A nanobody against bacterial Hsp90

The surface covered by the nanobody was made of several helices and the loops beside them, with acidic side chains set among aromatic and aliphatic ones. It belonged to a bacterial heat-shock protein Hsp90, and the sequence used may represent a single domain.

Target sequence: MKEITQIVQEMISAHSCYQGLKDAGQAYLDSIGTDMEKQAAKKLIEVTEDSVQSIDEVLEFFQSERGKQVFGEETAANLTKQAKEVKAKDGKYCFCPACTAGVELLKRKAEIL

Starting nanobody: EVQLVESGGGLVQPGGSLRLSCAASGRSISYYLMAWYRQAPGKGRELVAGIRGDINTKYADSVKGRFTISRDNAKNTLYLQMNSLRPEDTAVYYCAAALKEPGYYFGVYEEDYDYWGQGTLVTVSS

The predicted pose of the binder on its target:
């Protein structure tokens, strides 16, 4: 079982991770062992909840012209197929490494709140 | 495909306030990065504010502390509250949308936005 700090580091290390989520995650990591830890954890969870992406949202992106431009047509088609398989198995969330870390953090949020 | 219609523009004195609305149809705005852009006469379009989700926002430096972007998913509507208006805020304001890219992306480049409203004119005149 990964430490919560490792999960947070994985989430905010993604190249695509926007600065607001990086800042919240880094602030939490910096606060560990201080009297600010609980407040930083609460803020991190709020931002993470606002940031996670559903499987339907990413499926729409993979099928779009923008998705084909970003990933290339072949890769976008493969990602579309993968997203449909996740959805068929009742998966609710995006499966990229950053998204997976964010979802795992939310599942374990009671450990840091 | 999402369709976007702005409203709420008008003539206002310096120091006044306006609230712009952008009504979306065809698709939930939850699928999109949403933004307000503006274009003053003789200038290019510039980002005013962007929002990802409900709380993750960006603002142009020129409007920080005066403008607030927000959204209401139940009404499928994006808002821009503009306070302490100045003559240099005079512009056509546009609502824009881009599909959210996987991995927590929040880009603000004009060319990333595929869907645009018709614009609403805001005039700030002394």
């Amino acid at each position: 079982m990964k430490e919560i700090t490792q999960i947070v580091q994985e989430m905010i290390s993604a190249h695509s991770c926007y600065q607001g989520l990086k800042d919240a995650g880094q602030a939490y990591l910096d606060s560990i062992g201080t009297d600010m830890e609980k407040q930083a954890a609460k803020k991190l969870i709020e931002v993470t909840e606002d940031s996670v992406q559903s499987i339907d949202e990413v499926l729409e992106f993979f099928q779009s012209e923008r998705g084909k431009q970003v990933f290339g047509e072949e890769t976008a088609a493969n990602l579309t197929k993968q997203a449909k398989e996740v959805k068929a198995k009742d998966g609710k969330y995006c499966f990229c490494p950053a998204c997976t870390a964010g979802v795992e953090l939310l599942k374990r949020k009671a450990e840091i709140l | 495909e999402v369709q976007l219609v702005e409203s709420g523009g008008g003539l206002v004195q310096p120091g006044g306030s306006l609230r712009l609305s952008c009504a979306a149809s065809g698709r939930s705005i939850s699928y999109y990065l949403m933004a307000w852009y503006r274009q003053a006469p003789g200038k290019g379009r510039e980002l005013v504010a962007g929002i990802r989700g409900d709380i993750n926002t960006k603002y142009a430096d020129s409007v920080k502390g005066r403008f607030t972007i927000s959204r209401d998913n139940a009404k499928n509507t994006l808002y821009l509250q503009m306070n302490s208006l100045r003559p240099e805020d005079t512009a056509v304001y546009y609502c824009a949308a881009a599909l959210k890219e996987p991995g927590y992306y929040f880009g603000v480049y004009e060319e990333d936005y595929d869907y645009w409203g018709q614009g609403t004119l805001v005039t700030v005149s002394s």

Every structure and effect on binding here was a prediction, presumably a reasonable guess, and none was measured. Residues were numbered sequentially along each chain, not by an antibody scheme. Each trial made a replacement in the parent, the best design up to that point, and was compared with it.

Trial 1 was I55V in CDR2. The binder's Ile55 had rested against target Glu46, Val47 and Asp50, with a backbone hydrogen bond to Asp50. Computed binding went down. Valine kept its hold on Asp50 but no longer reached Glu46 or Val47, and binder Tyr104 lost its backbone bond to target Tyr18. The extra carbon of isoleucine probably helped it cover this helix.

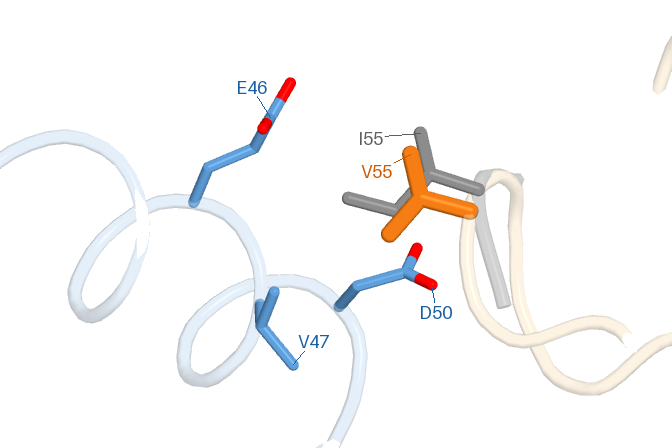
I55V beside target Glu46, Val47 and Asp50, with the old side chain in gray, the new one in orange and target residues in blue. Each close-up shows one of several predicted models, with close polar atoms joined by dashes; the text follows the consensus of the predictions, so the two can differ.

Trial 2, P102Y, changed a CDR3 proline that had nestled against target Val58, Phe61 and Phe62. Predicted affinity was far lower. The variant could not be placed on the target with confidence, so its contacts were unknown. This hydrophobic patch may have suited a compact ring that also stiffened the loop, and tyrosine is both bulkier and freer in its backbone.

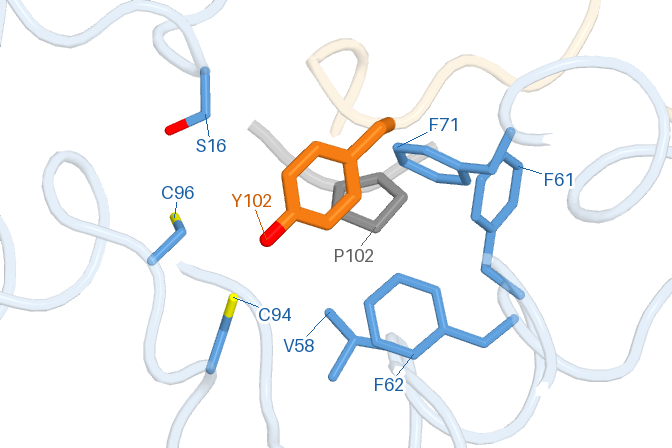
P102Y among target residues including Val58, Phe61, Phe62 and Phe71.

In trial 3 the replacement was R52Y, at a CDR2 arginine that had hydrogen-bonded to the backbone of target Ser51. Computed binding went down sharply, and no reliable complex emerged. A long, flexible, positive donor plausibly suited a backbone carbonyl in acidic surroundings better than a rigid, neutral ring did.

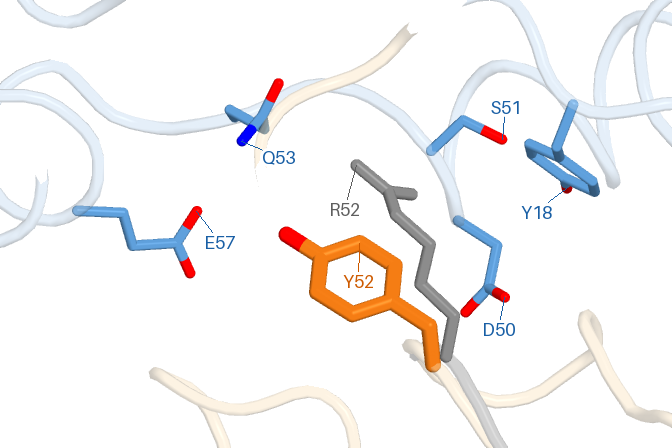
R52Y laid onto the parent's pose, with target Tyr18, Asp50, Ser51, Gln53 and Glu57.

Trial 4 tested Y104T in CDR3. The binder's Tyr104 had lain among target Met11, Cys17, Leu21, Ser51, Ala98 and Cys99. Its hydroxyl bonded to the backbone of Ala98, and its own backbone to target Tyr18 and Gln53. The variant had lower predicted affinity. Threonine only grazed target Ser16 and Tyr18, and binder Asn56 lost its hydrogen bond to Tyr18. The short side chain apparently could not fill the pocket that the ring had occupied.

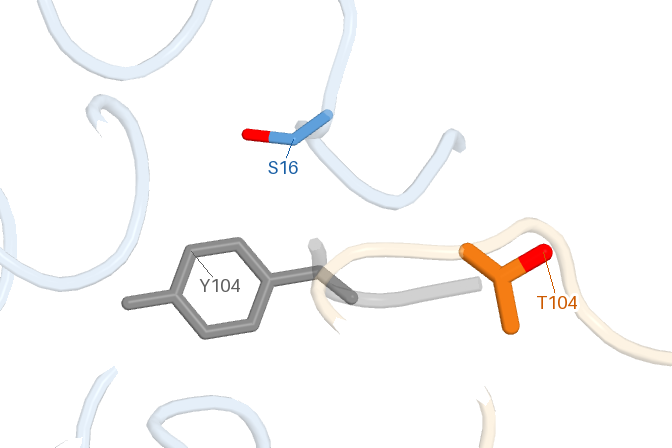
Y104T near target Ser16, with the parent laid onto the new pose.

Trial 5 introduced N56E in CDR2, where the asparagine had leaned on target Tyr18 and hydrogen-bonded to it and to target Asp50. Computed binding went down by a large margin. The binding arrangement was left uncertain, but a negative charge next to Asp50, together with the loss of the amide's hydrogen-bond donor, was a likely cause.

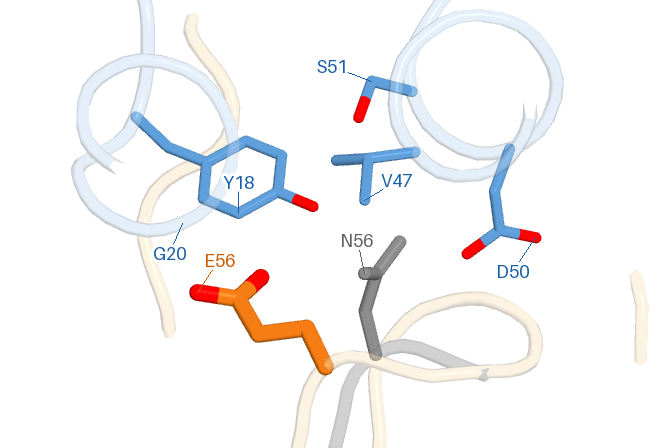
N56E with target Tyr18, Gly20, Val47, Asp50 and Ser51.

Trial 6, F106V, replaced a CDR3 phenylalanine that had lain against target Tyr18. Predicted affinity came out lower. Valine still touched Tyr18, while the hydrogen bond from binder Asn56 to that residue disappeared. A broad aromatic face probably matched the tyrosine better than a side chain branched close to the backbone.

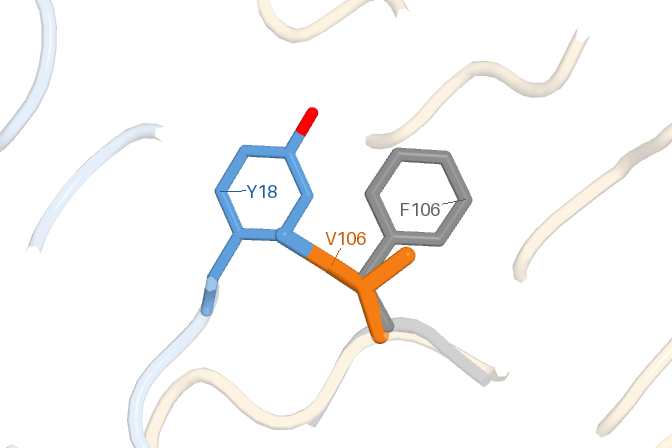
F106V next to target Tyr18.

Trial 7 made G53F in CDR2, at a glycine that had only brushed target Asp50. Computed binding went far down, with no dependable placement of the nanobody. The glycine's sparse contact may have hidden a need for a small or flexible residue in a loop running so near the target.

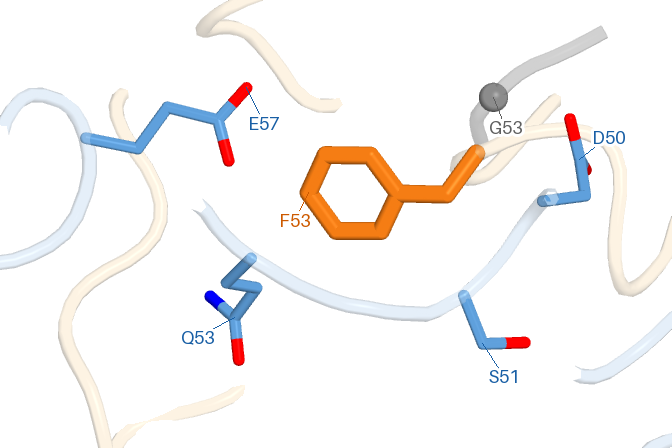
G53F laid onto the parent's pose, with target Asp50, Ser51, Gln53 and Glu57.

In trial 8, N56G removed the CDR2 side chain that had linked target Tyr18 and Asp50. Predicted affinity was much lower, and the modelled complex was too uncertain to read. Since glycine added no charge, repulsion could not be the only way to upset this position. Lost contact with Tyr18 or a looser loop might have been responsible.

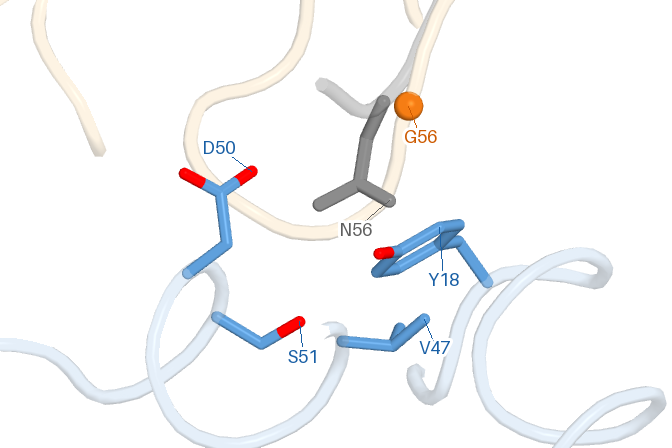
N56G laid onto the parent's pose, with target Tyr18, Val47, Asp50 and Ser51.

Trial 9 was E101T in CDR3. The glutamate had rested on target Phe61 and bonded through its backbone to target Gln53. Computed binding went up, and this variant replaced the starting design as the parent. Threonine kept the same contacts. Target Arg66 meanwhile traded its salt bridge with binder Asp112 for one with binder Asp114, and gained a hydrogen bond to the backbone of binder Glu111. The benefit may have come from that rearrangement, or from shedding a negative charge near an acidic surface.

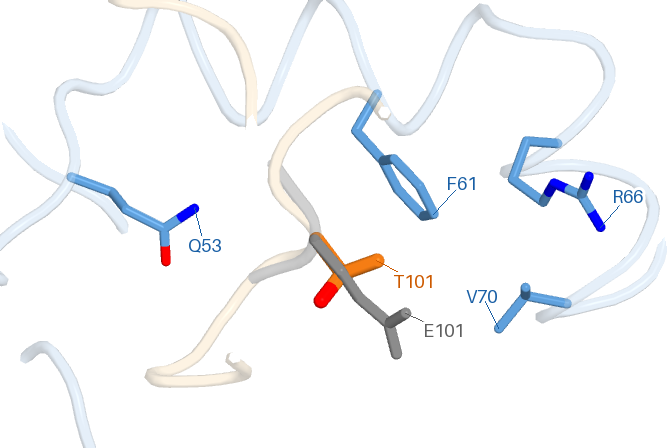
E101T with target Gln53, Phe61, Arg66 and Val70.

Trial 10, D114N, neutralized the CDR3 aspartate that now formed the salt bridge with target Arg66. Predicted affinity was far lower than the parent's. Asparagine scarcely met Arg66, which returned to binder Asp112 and lost its bond to binder Glu111. Binder Arg52 also stopped packing against target Ser51. Because asparagine is nearly the same shape as aspartate, the charge was probably what mattered.

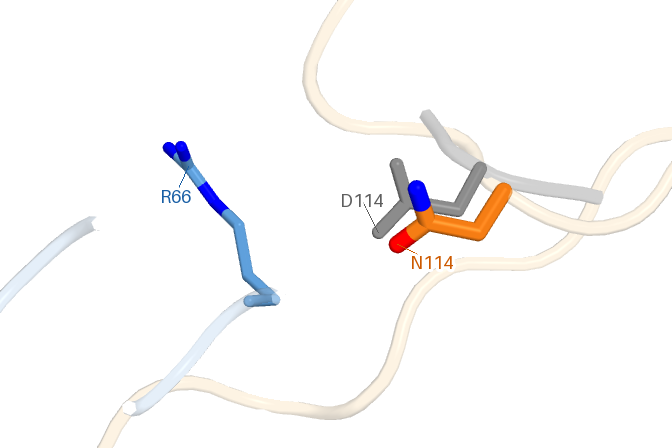
D114N beside target Arg66.

Trial 11 placed S30P in CDR1, where the serine had made only glancing contact with target Glu57. Computed binding went down steeply, and no trustworthy pose was found. So faint a contact did not explain the result. Proline may have distorted the loop that carried binder Arg27 and Tyr31 to target Glu60.

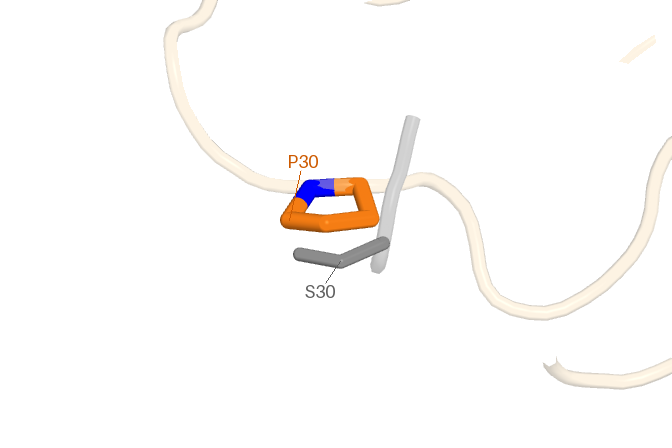
S30P laid onto the parent's pose, with no target residue close enough to draw.

Trial 12 tried F106I, again at the CDR3 ring that lay on target Tyr18. The outcome was a much lower predicted affinity, without a well-defined complex. Isoleucine, like valine, is hydrophobic and branched near the backbone, so the pair suggested that hydrophobicity alone could not stand in for the ring. Why isoleucine cost more was unclear, and the two had different parents.

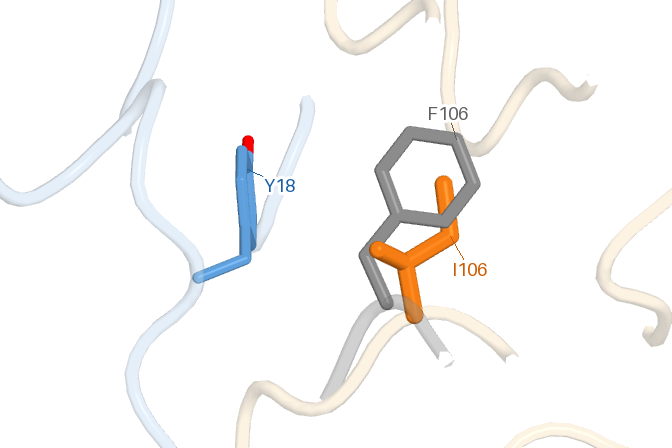
F106I laid onto the parent's pose, beside target Tyr18.

Trial 13 was T101R, at the CDR3 threonine that had touched target Phe61 and made a backbone bond to target Gln53. Predicted affinity was higher, and the variant became the parent. Arginine preserved those contacts, although it sat near the like charge of target Arg66. Binder Pro102 gained contact with target Phe71, and the backbone of binder Gly103 bonded to target Ser16 and Cys17, while binder Tyr105 lost a backbone bond to Ser16. The progression from glutamate through threonine to arginine suggested that a more positive charge suited this largely acidic face, though closer seating of the loop could also have contributed.

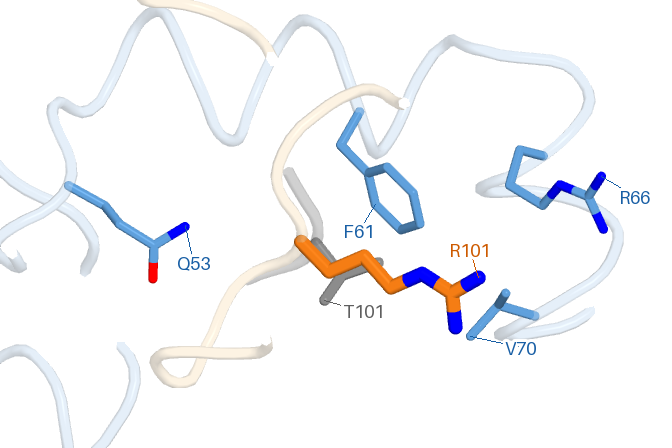
T101R with target Gln53, Phe61, Arg66 and Val70.

Trial 14, E111R, reversed the charge of a CDR3 residue whose backbone had bonded to target Arg66. Computed binding stayed about level, and the parent was retained. Arginine made the same bond. An interaction carried by the main chain presumably depended little on the side chain attached to it.

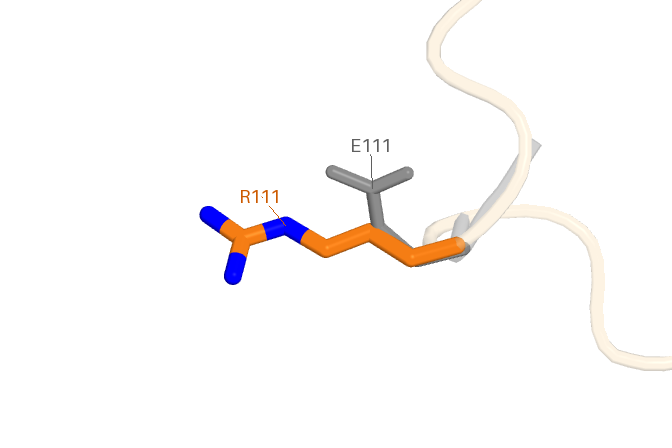
E111R, with no target residue near enough to be shown.

In trial 15, L99D changed a CDR3 leucine that had sat against target Glu60 and Phe61. Computed binding went down heavily, and the nanobody's position became uncertain. Aspartate likely removed nonpolar cover from Phe61 while bringing a negative charge up to Glu60.

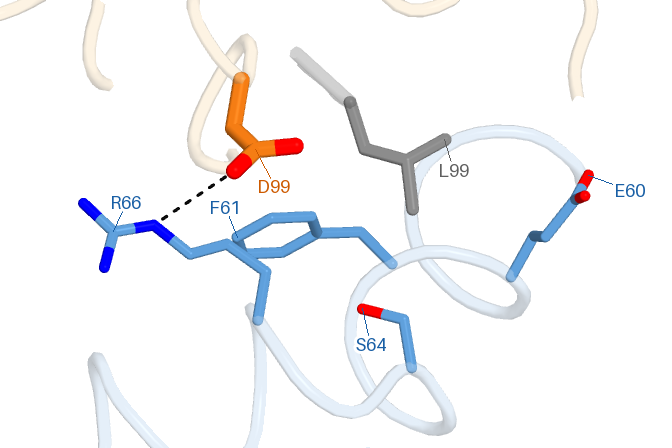
L99D with target Glu60, Phe61, Ser64 and Arg66.

Trial 16 tested D112R in CDR3, where the parent's aspartate had been in only marginal contact with target Arg66. Predicted affinity ended up far lower. The new arginine lay against Arg66, putting positive charges together. Farther off, binder Gly103 and Tyr104 lost backbone bonds to target Cys17 and Gln53, respectively, and binder Lys100 lost packing with target Glu57, although Tyr104 newly touched target Val52. Repulsion may have shifted much of the loop.

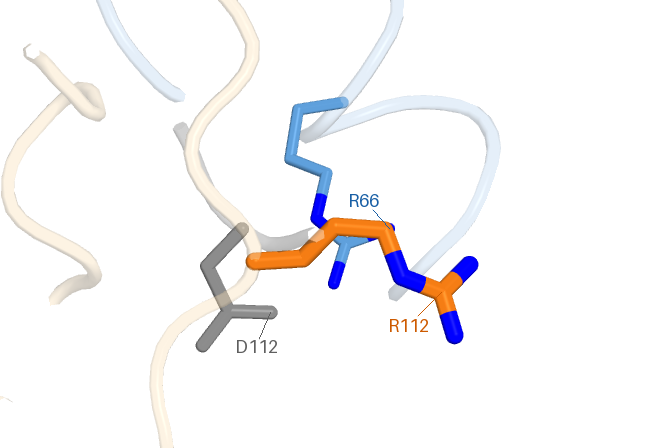
D112R next to target Arg66.

Trial 17 made G107P at a CDR3 glycine that had no consistent contact with the target. Computed binding went down. Proline made no lasting contact either, but binder Gly103 lost its backbone bond to target Cys17, while binder Asn56 gained one to target Asp50. The effect was probably indirect, through a restriction on the shape of CDR3.

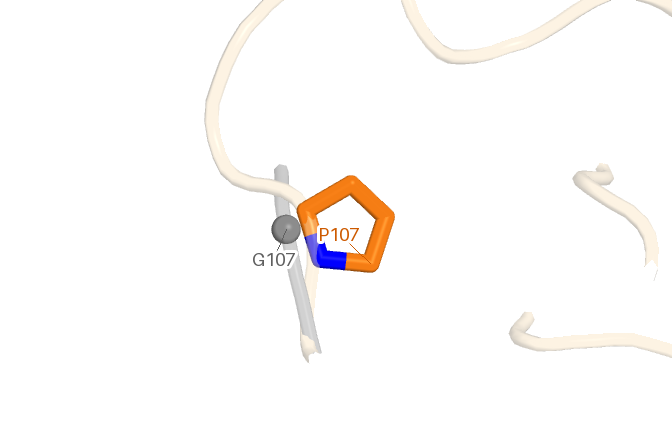
G107P, with no target residue within drawing distance.

Trial 18 was N56W, at the CDR2 asparagine that in this parent had touched and hydrogen-bonded to target Tyr18. Predicted affinity was essentially unchanged, so the parent stayed. Tryptophan spread across target Tyr18, Gln19 and Gly20 without the hydrogen bond. Binder Arg52, Ile55 and Lys100 lost packing with target Ser51, Val47 and Glu57, respectively. The wider contact may have offset those losses. Taken with glutamate and glycine, this suggested that the position needed an uncharged side chain able to lie on Tyr18.

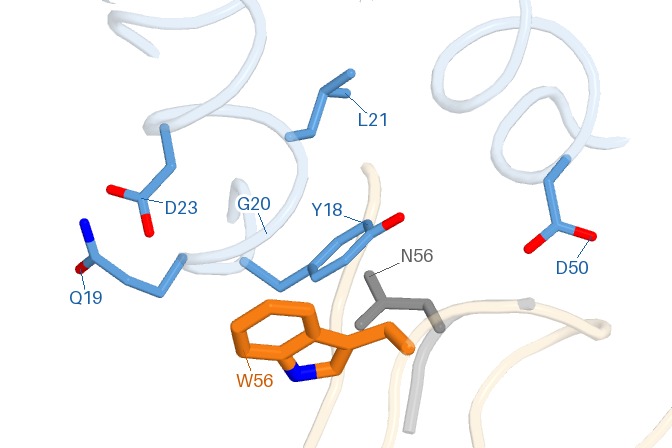
N56W with target residues including Tyr18, Gln19, Gly20 and Asp50.

The best design overall came from trial 13 and differed from the start only by E101R, reached by way of threonine. Its predicted affinity was far higher than that of the starting nanobody, and its interface was modelled with confidence.

Final nanobody: EVQLVESGGGLVQPGGSLRLSCAASGRSISYYLMAWYRQAPGKGRELVAGIRGDINTKYADSVKGRFTISRDNAKNTLYLQMNSLRPEDTAVYYCAAALKRPGYYFGVYEEDYDYWGQGTLVTVSS

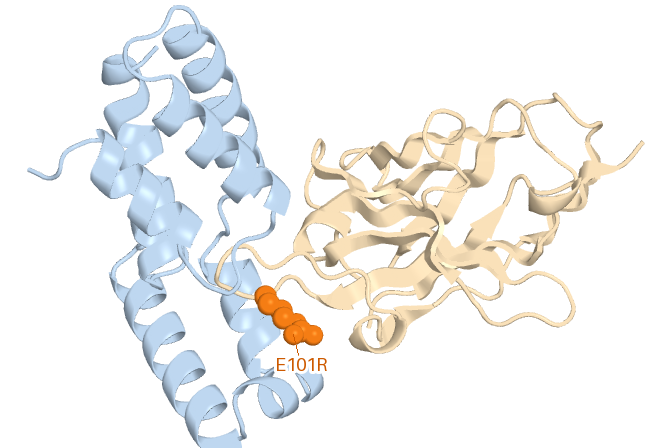
The whole final complex, with the target in pale blue, the binder in pale orange and the E101R side chain as orange spheres.

The predictions favored a binder whose CDR3 covered the target's hydrophobic features. That meant a nonpolar Leu99 on target Phe61, a compact Pro102 against target Phe61, Phe62 and Phe71, a large aromatic Tyr104 in the pocket by target Met11, Leu21 and Ala98, and an aromatic Phe106 on target Tyr18. Backbone bonds from binder Arg101, Gly103 and Tyr104 tied this loop to target Gln53. In CDR2, the predictions favored Arg52 as a donor to target Ser51, the full length of Ile55 along target Glu46 and Val47, and asparagine or tryptophan at position 56 against target Tyr18.

The preferred charge depended on location. Binder position 101 did best with arginine and worst with glutamate, whereas positions 112 and 114, near target Arg66, did best with their aspartates, and position 111 accepted either sign. The changes to avoid, by these predictions, were new acids at binder positions 56 and 99, a bare glycine at 56, aromatic bulk at 52, 53 and 102, smaller side chains at 55, 104 and 106, and proline at 30 or 107, even though those last two positions hardly met the target.